Interviewer: The target is a putative Fis-like DNA-binding protein from Pseudomonadota: MNVVPSRPEVSRGSPKSPLREHVAQVVRRYLRDLDGCDVNDLYNMVLHEMEIPLLVEVLNHCEGNQSRAAALLGIHRATLRKKLKEYGLV

The starting nanobody, numbered sequentially, is: EVQLQASGGGLVQPGGSLRLSCAASGITSDRVVYSWYRQAPGKQREVVATITPAGTALYQDSVEGRFTISRDMAKNTVYLQMNSLKPEDTAVYFCNALDYAGGIIHYWGQGTQVTVSS

Here is the predicted structure of the unmutated complex.
Amino acid sequence: MNVVPSRPEVSRGSPKSPLREHVAQVVRRYLRDLDGCDVNDLYNMVLHEMEIPLLVEVLNHCEGNQSRAAALLGIHRATLRKKLKEYGLV
Amino acid sequence: EVQLQASGGGLVQPGGSLRLSCAASGITSDRVVYSWYRQAPGKQREVVATITPAGTALYQDSVEGRFTISRDMAKNTVYLQMNSLKPEDTAVYFCNALDYAGGIIHYWGQGTQVTVSS
């Protein structure tokens, strides 16, 4: 029987490897590698892994226009500026 | 192994121009942001210009309109064209590569001195 449900109805927003699964995989790997190590900044480490590529890709889409990028991201212009400075992008 | 070699610094009078070069080798990733940083005596290191993998340029407010960051993909070299130089631009300039393909990794070049004095 070759009428596999996945053929006729591909759900929008169902990527082969969703972002949530990638985050979980990265976190599991990191926690496994902690074995006996003292690390106290896991939240920011994971946040930076996600935010840096997010900001770079949105800025590219917006051709460097920070006001457009902030609007697209749904955050205030000042918030975007702070994040860009934190990551050494400006 | 990754190496960044910055060059092109020097002594210049106010209003003059300089072009810095940063030759990159050993980088295999296509997800690299290149930046020029500077550090003036007694001050913290700051970003002055950044170029994304797609070629989008970002500038610190104080240099926008005077500095231009660019790259030559064939030579794997990043440039900073500095026009209308001012004494406050005096600093050691460093190039940086931020590789974000599989982690967040910064590579630093050695500095090149830029001195703007009358």

All structures and effects here come from comparing computer predictions, not from measurements.

What happens with Thr52Ala/Leu58His/Tyr59Lys/Gly103Trp in the binder?

Designer: In CDR2, Thr52 rests on the target's Val56, and Leu58 on its Leu59, Gly64 and Val90. Binder Tyr59 has no steady partner, and Gly103 in CDR3 grazes target Glu49. The set is expected to reduce affinity, so the start remains our reference. No reliable complex emerges, leaving the cause open.

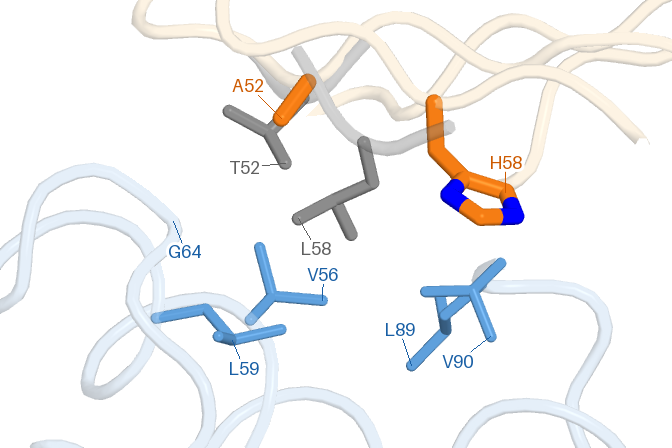
Leu58His and Thr52Ala near target Val56, Leu59 and Val90, with old side chains gray, new ones orange and target residues blue. These views use one predicted model apiece and draw its polar contacts as dashes; a bond that most other predictions lack is treated as absent in the text.

Interviewer: And Leu58Pro alone?

Designer: Replacing that leucine beside target Leu59 and Val90 is expected to reduce affinity sharply. The binder cannot be placed with confidence. Proline may both remove packing and distort the backbone.

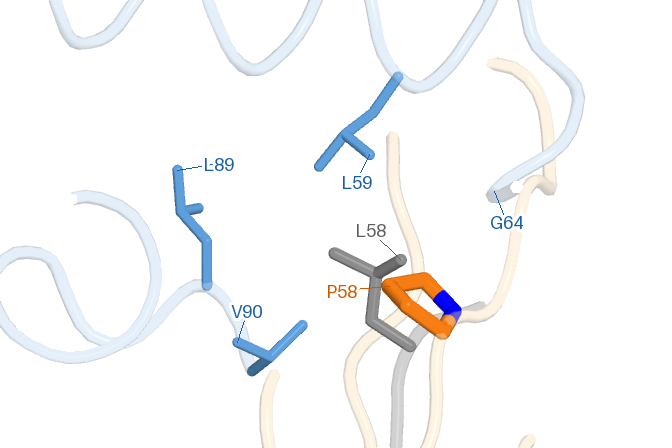
Leu58Pro beside target Leu59, Gly64, Leu89 and Val90.

Interviewer: What about Thr50Tyr/Tyr100Val?

Designer: Thr50 touches target Leu89 and hydrogen-bonds to its backbone, while Tyr100 in CDR3 covers the target's helical Ile52, Pro53 and Val56. Greatly reduced affinity is expected, with no dependable pose. Tyrosine may crowd position 50, or valine may cover too little of the nonpolar patch.

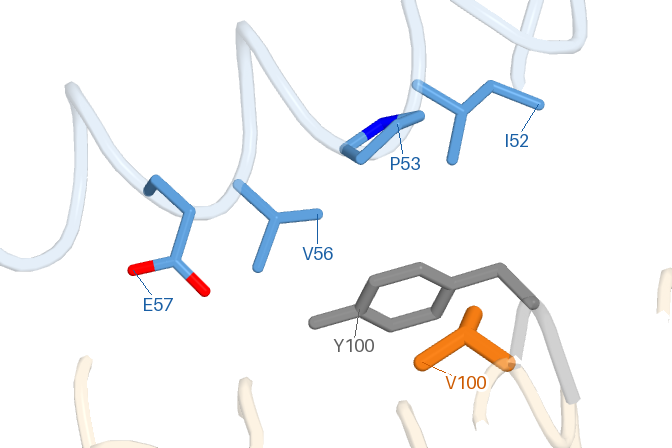
Tyr100Val laid onto the earlier pose, with target Ile52, Pro53 and Val56.

Interviewer: How does Ser35Thr/Thr52Ile fare?

Designer: Ser35 in CDR1 brushes target Gly88, and Thr52 meets target Val56. Affinity is expected to stay similar, so neither is kept. Thr35 remains peripheral, while Ile52 shifts to target Leu59 and Asn60. Binder Pro53 gains packing, and Ala54 a backbone hydrogen bond to Asn60, so the loop seems to trade contacts evenly.

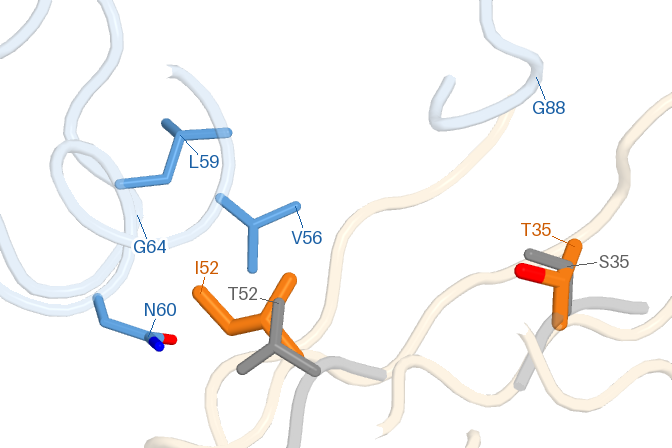
Thr52Ile and Ser35Thr with target Val56, Leu59, Asn60 and Gly88.

Interviewer: And Thr56Ser/Tyr100Phe?

Designer: Thr56 hydrogen-bonds to the target's Asn60 and touches its Glu63, and Tyr100 covers the nonpolar patch. This pair is expected to reduce affinity. Ser56 bonds to the target's Gly64 backbone instead, Phe100 loses target Ile52, and binder Thr52 leaves target Val56. Either small trim could be loosening the fit.

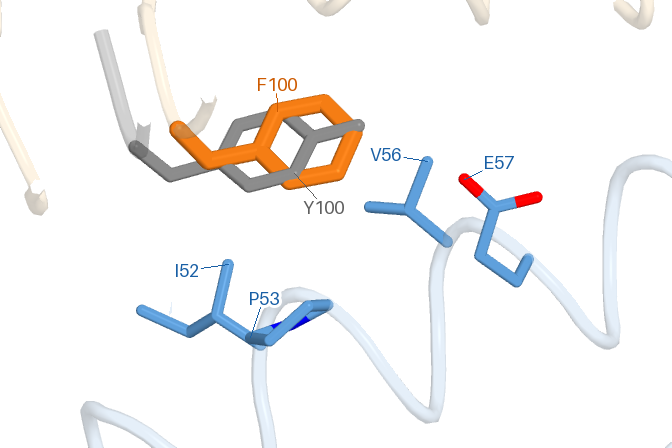
Tyr100Phe against target Ile52, Pro53, Val56 and Glu57.

Interviewer: What does Thr50Ser/Leu58Ser do?

Designer: Thr50 holds target Leu89, and Leu58 spans target Leu59, Gly64 and Val90. Predicted affinity hardly moves, and the reference stands. Ser50 preserves the backbone bond, while Ser58 retains only Val90. New contacts may compensate, including binder Ser35 bonding to the target's Gly88 backbone and binder Leu98 meeting target Ile52.

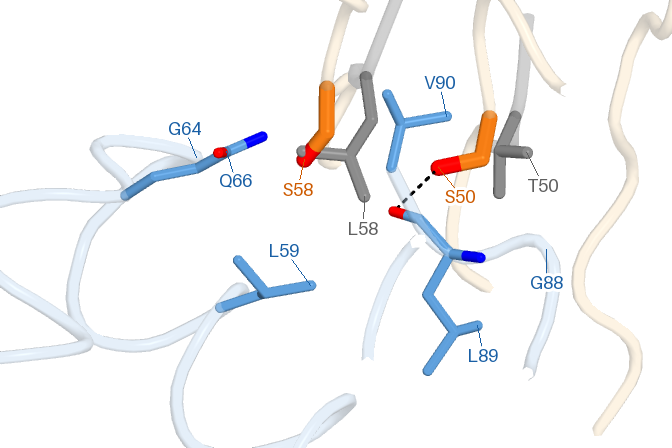
Leu58Ser and Thr50Ser near target Leu59, Gly88, Leu89 and Val90.

Interviewer: And Leu58Thr/Tyr100Leu?

Designer: These alter the residues over target Val90 and Pro53, respectively, and are expected to reduce affinity severely. No trustworthy arrangement is predicted. Since serine was tolerated at 58 in another pairing, I suspect the lost tyrosine, though it isn't isolated.

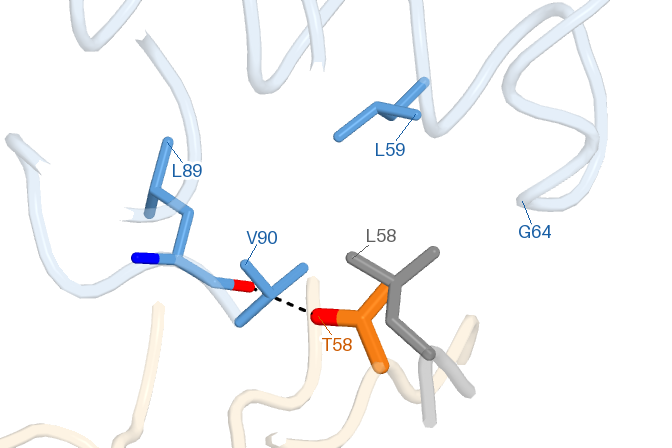
Leu58Thr with target Leu59, Gly64, Leu89 and Val90.

Interviewer: What about Pro53Asn/Ala54His?

Designer: In the binder's CDR2, Pro53 skims target Val56 and Ala54 leans on target Asn60. The design is expected to enhance affinity and becomes the reference. Asn53 hydrogen-bonds to Asn60 while His54 lies against it. That amide plausibly suits a polar partner, although either mutation could contribute.

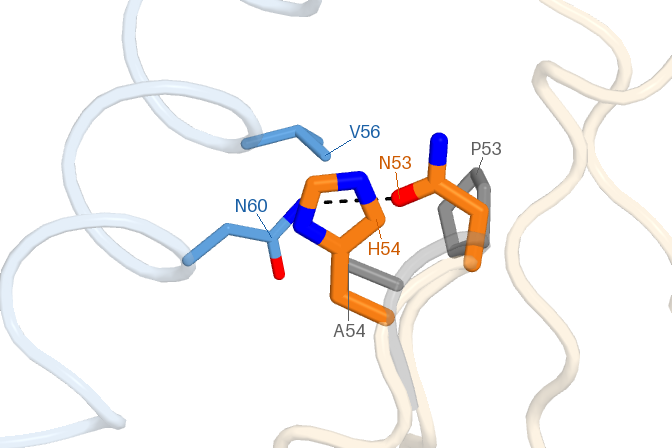
Pro53Asn and Ala54His beside target Val56 and Asn60.

Interviewer: From there, what does Gly103Tyr do?

Designer: Gly103 scarcely reaches target Glu49. Affinity is expected to hold level, so glycine stays. Tyr103 contacts and hydrogen-bonds to target Arg29, and the binder's Ile104 backbone bonds to Glu49. Such edge contacts may merely replace bonds to water.

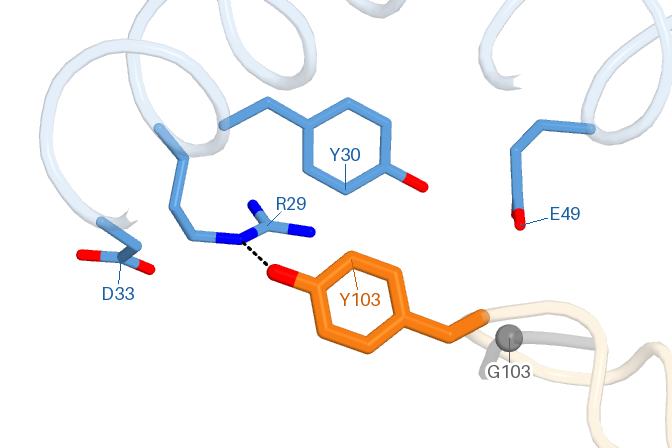
Gly103Tyr near target Arg29, Tyr30, Asp33 and Glu49.

Interviewer: And Thr52Asp?

Designer: In this reference, Thr52 touches the target's Val56 and hydrogen-bonds to its Asn60. Aspartate is expected to reduce affinity greatly. It still meets Val56, but both it and binder Asn53 lack bonds to Asn60, while His54 gains one to target Glu57. A charge against nonpolar surface is probably costly and may unsettle the loop.

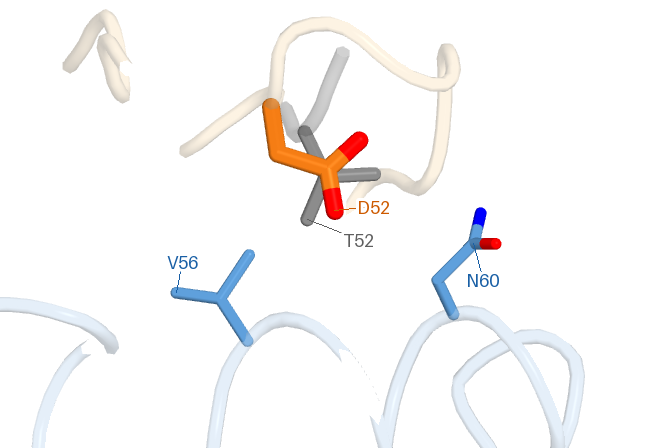
Thr52Asp beside target Val56 and Asn60.

Interviewer: How about His54Arg/Leu58Asn?

Designer: His54 sits on target Asn60, and Leu58 now on target Leu59, Leu89 and Val90. Reduced affinity is expected. Arg54 adds a salt bridge to target Glu57 and Asn58 a hydrogen bond to target Gln66, but position 58 loses both leucines. That packing may be worth more than the polar gains.

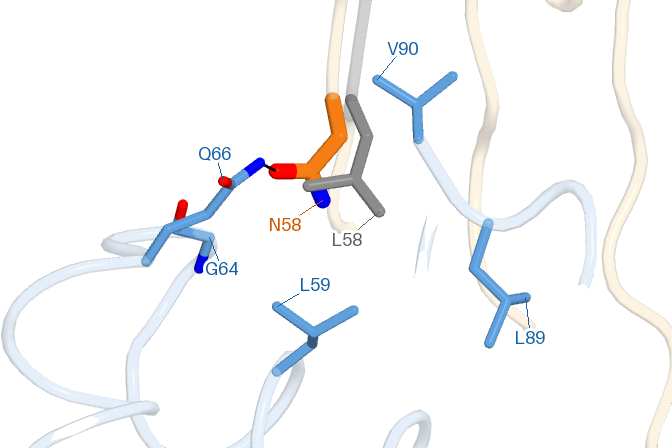
Leu58Asn among target Leu59, Gln66, Leu89 and Val90.

Interviewer: What happens with Thr56Tyr?

Designer: Thr56 hydrogen-bonds to target Asn60. Tyrosine is expected to enhance affinity, and it joins the reference. Its ring lies across target Asn60, Glu63 and Gly64, where the helix gives way to a loop, and the binder's Tyr59 backbone gains a bond to target Arg81. Broader coverage apparently outweighs the lost hydrogen bond.

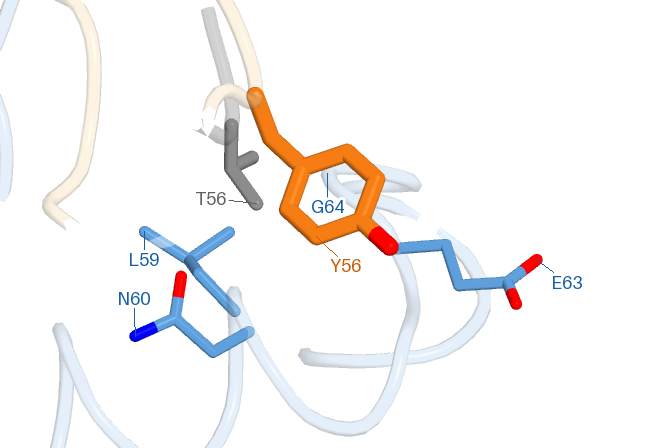
Thr56Tyr with target Asn60, Glu63 and Gly64.

Interviewer: And Arg31Tyr/His54Lys?

Designer: Arg31 in CDR1 only grazes target Glu57, and His54 rests on target Asn60. Expected affinity is about the same, so neither is adopted. Both replacements repeat the old contacts, suggesting little selectivity here.

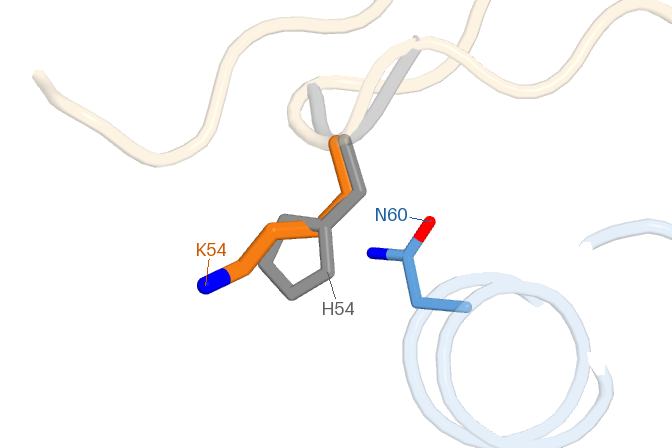
His54Lys beside target Asn60.

Interviewer: What about Thr50Ala/His54Lys/Leu58Gln/His106Arg?

Designer: Thr50 bonds to the target's Leu89 backbone, His54 meets its Asn60, and Leu58 touches its Leu59, Gln66, Leu89 and Val90. His106 in CDR3 has no stable contact. Together the mutations are expected to enhance affinity, and all carry forward.

Gln58 retains much of the packing while hydrogen-bonding to target Gln66 and the Gly64 backbone. Arg106 reaches the target's Tyr87 backbone, and Lys54 stays on Asn60. Ala50 loses its bond but still touches Leu89, and binder Ser35 bonds to the target's Gly88 backbone. Pairing with exposed backbone may explain the gain, but no single mutation can claim it.

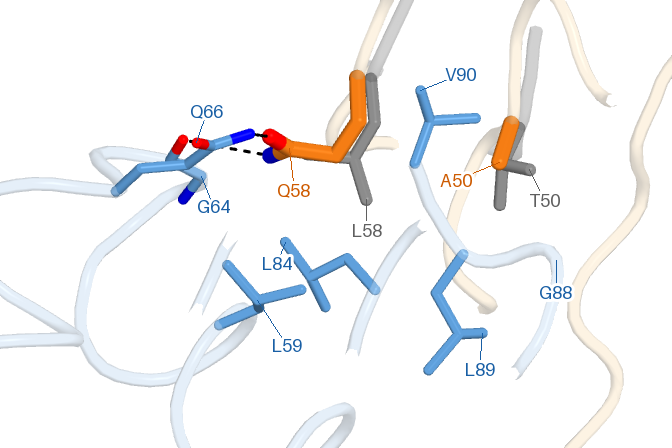
Leu58Gln and Thr50Ala among target Leu59, Gly64, Gln66, Leu89 and Val90.

Interviewer: And Gln58Met?

Designer: Gln58 combines packing with bonds to target Gly64 and Gln66. Methionine is expected to reduce affinity. It nestles against target Leu59, Leu89 and Val90 but makes neither bond, which suggests the amide matters beyond filling space.

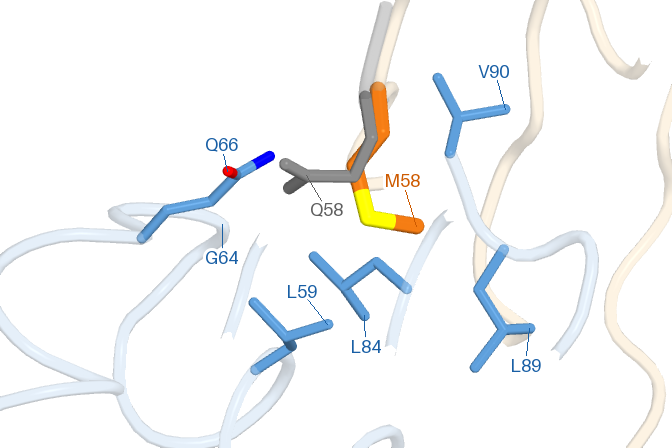
Gln58Met with target Leu59, Gly64, Gln66, Leu89 and Val90.

Interviewer: What does Gly103Asn do?

Designer: The glycine still just brushes target Glu49. No real change in affinity is expected, and the reference stays. Asn103 hydrogen-bonds to target Arg29, as tyrosine did, so that contact seems to offer little.

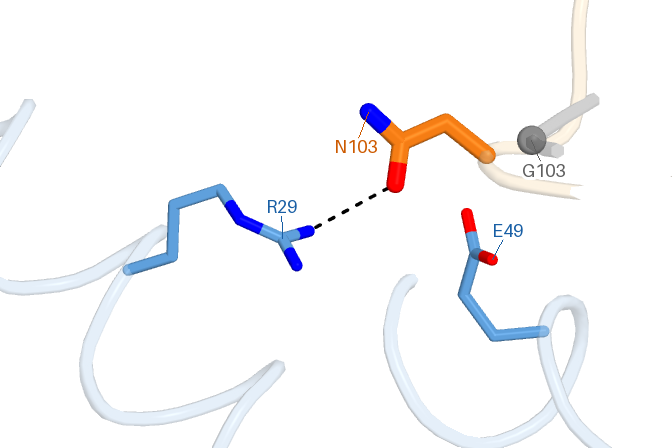
Gly103Asn near target Arg29 and Glu49.

Interviewer: How does Tyr56Leu/Gln58His fare?

Designer: Tyr56 covers target Asn60, Glu63 and Gly64, while Gln58 bonds to target Gly64 and Gln66. The pair is expected to reduce affinity markedly. Leu56 misses Gly64, and His58 touches target Gly64 and Val90 without either bond. The hold on this loop probably weakens at both positions.

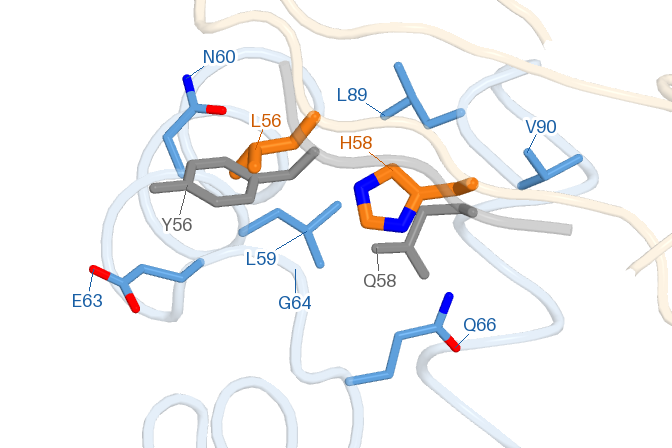
Gln58His and Tyr56Leu near target Asn60, Glu63, Gly64, Gln66 and Val90.

Interviewer: And Lys54Asn?

Designer: Lys54 lies against target Asn60. Affinity is expected to be essentially unchanged, so lysine remains. Asparagine makes the same contact, implying that positive charge is dispensable here.

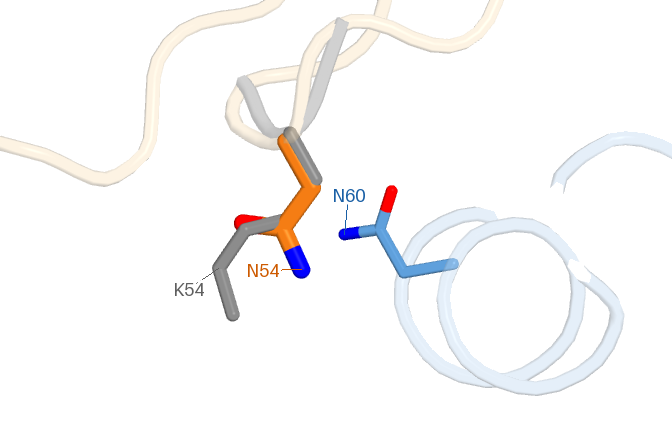
Lys54Asn beside target Asn60.

Interviewer: What about Leu98Glu/Tyr100Phe?

Designer: Leu98 lightly contacts target Ile52, Tyr87 and Leu89. Tyr100 covers the target's Pro53 and Val56 and now hydrogen-bonds to its Glu57. This design is expected to reduce affinity steeply, and its placement is uncertain. Glutamate may bury a charge in nonpolar surroundings, while phenylalanine lacks the bonding hydroxyl.

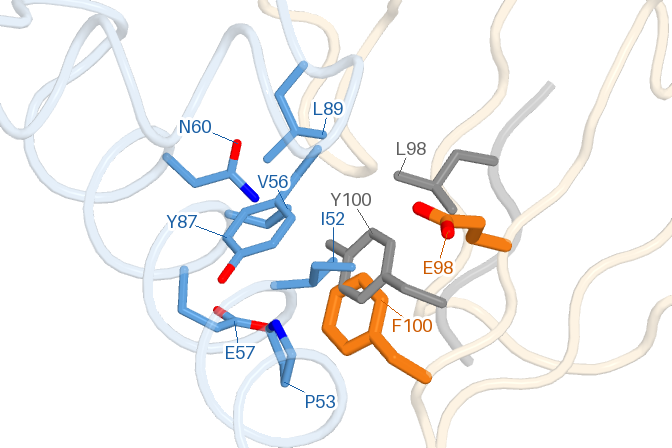
Tyr100Phe and Leu98Glu with target Ile52, Pro53, Val56, Glu57, Tyr87 and Leu89.

Interviewer: Which design comes out best?

Designer: The one carrying Thr50Ala/Pro53Asn/Ala54Lys/Thr56Tyr/Leu58Gln/His106Arg. It has a confidently modelled interface, and the mutations are expected to enhance affinity greatly over the start: EVQLQASGGGLVQPGGSLRLSCAASGITSDRVVYSWYRQAPGKQREVVAAITNKGYAQYQDSVEGRFTISRDMAKNTVYLQMNSLKPEDTAVYFCNALDYAGGIIRYWGQGTQVTVSS

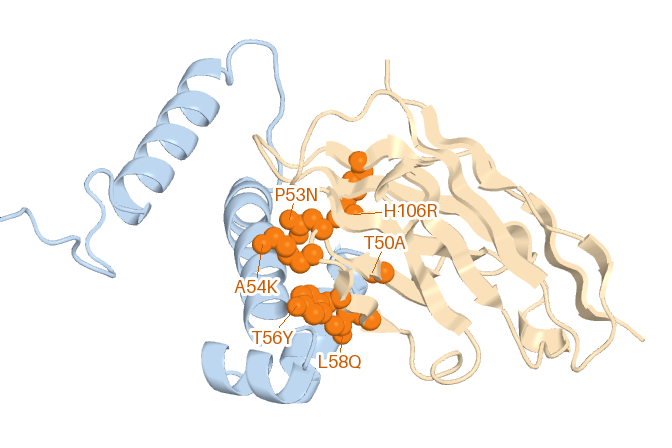
The final complex, with the target pale blue, the binder pale orange and side chains that differ from the start as orange spheres.

Interviewer: So what does this target want from a binder?

Designer: The predictions favor a CDR2 that surrounds target Asn60 and the following loop. That means neutral hydrogen-bonding groups at binder positions 52 and 53, a broad tyrosine at 56, and glutamine at 58 to pack and bond at once. They also favor a small residue at 50 and keeping Tyr100 on the helix, though neither position was varied alone, nor was 106, where arginine reaches target backbone.

Binder Val33, Val47 and Ile104 supply further nonpolar packing, and Asp61 pairs with target Arg81. Binder positions 54 and 103 look tolerant. The predictions argue against aspartate at 52, proline at 58 and, less certainly, bulk at 50 or charge at 98. Added hydrogen bonds look most useful when the packing around them survives.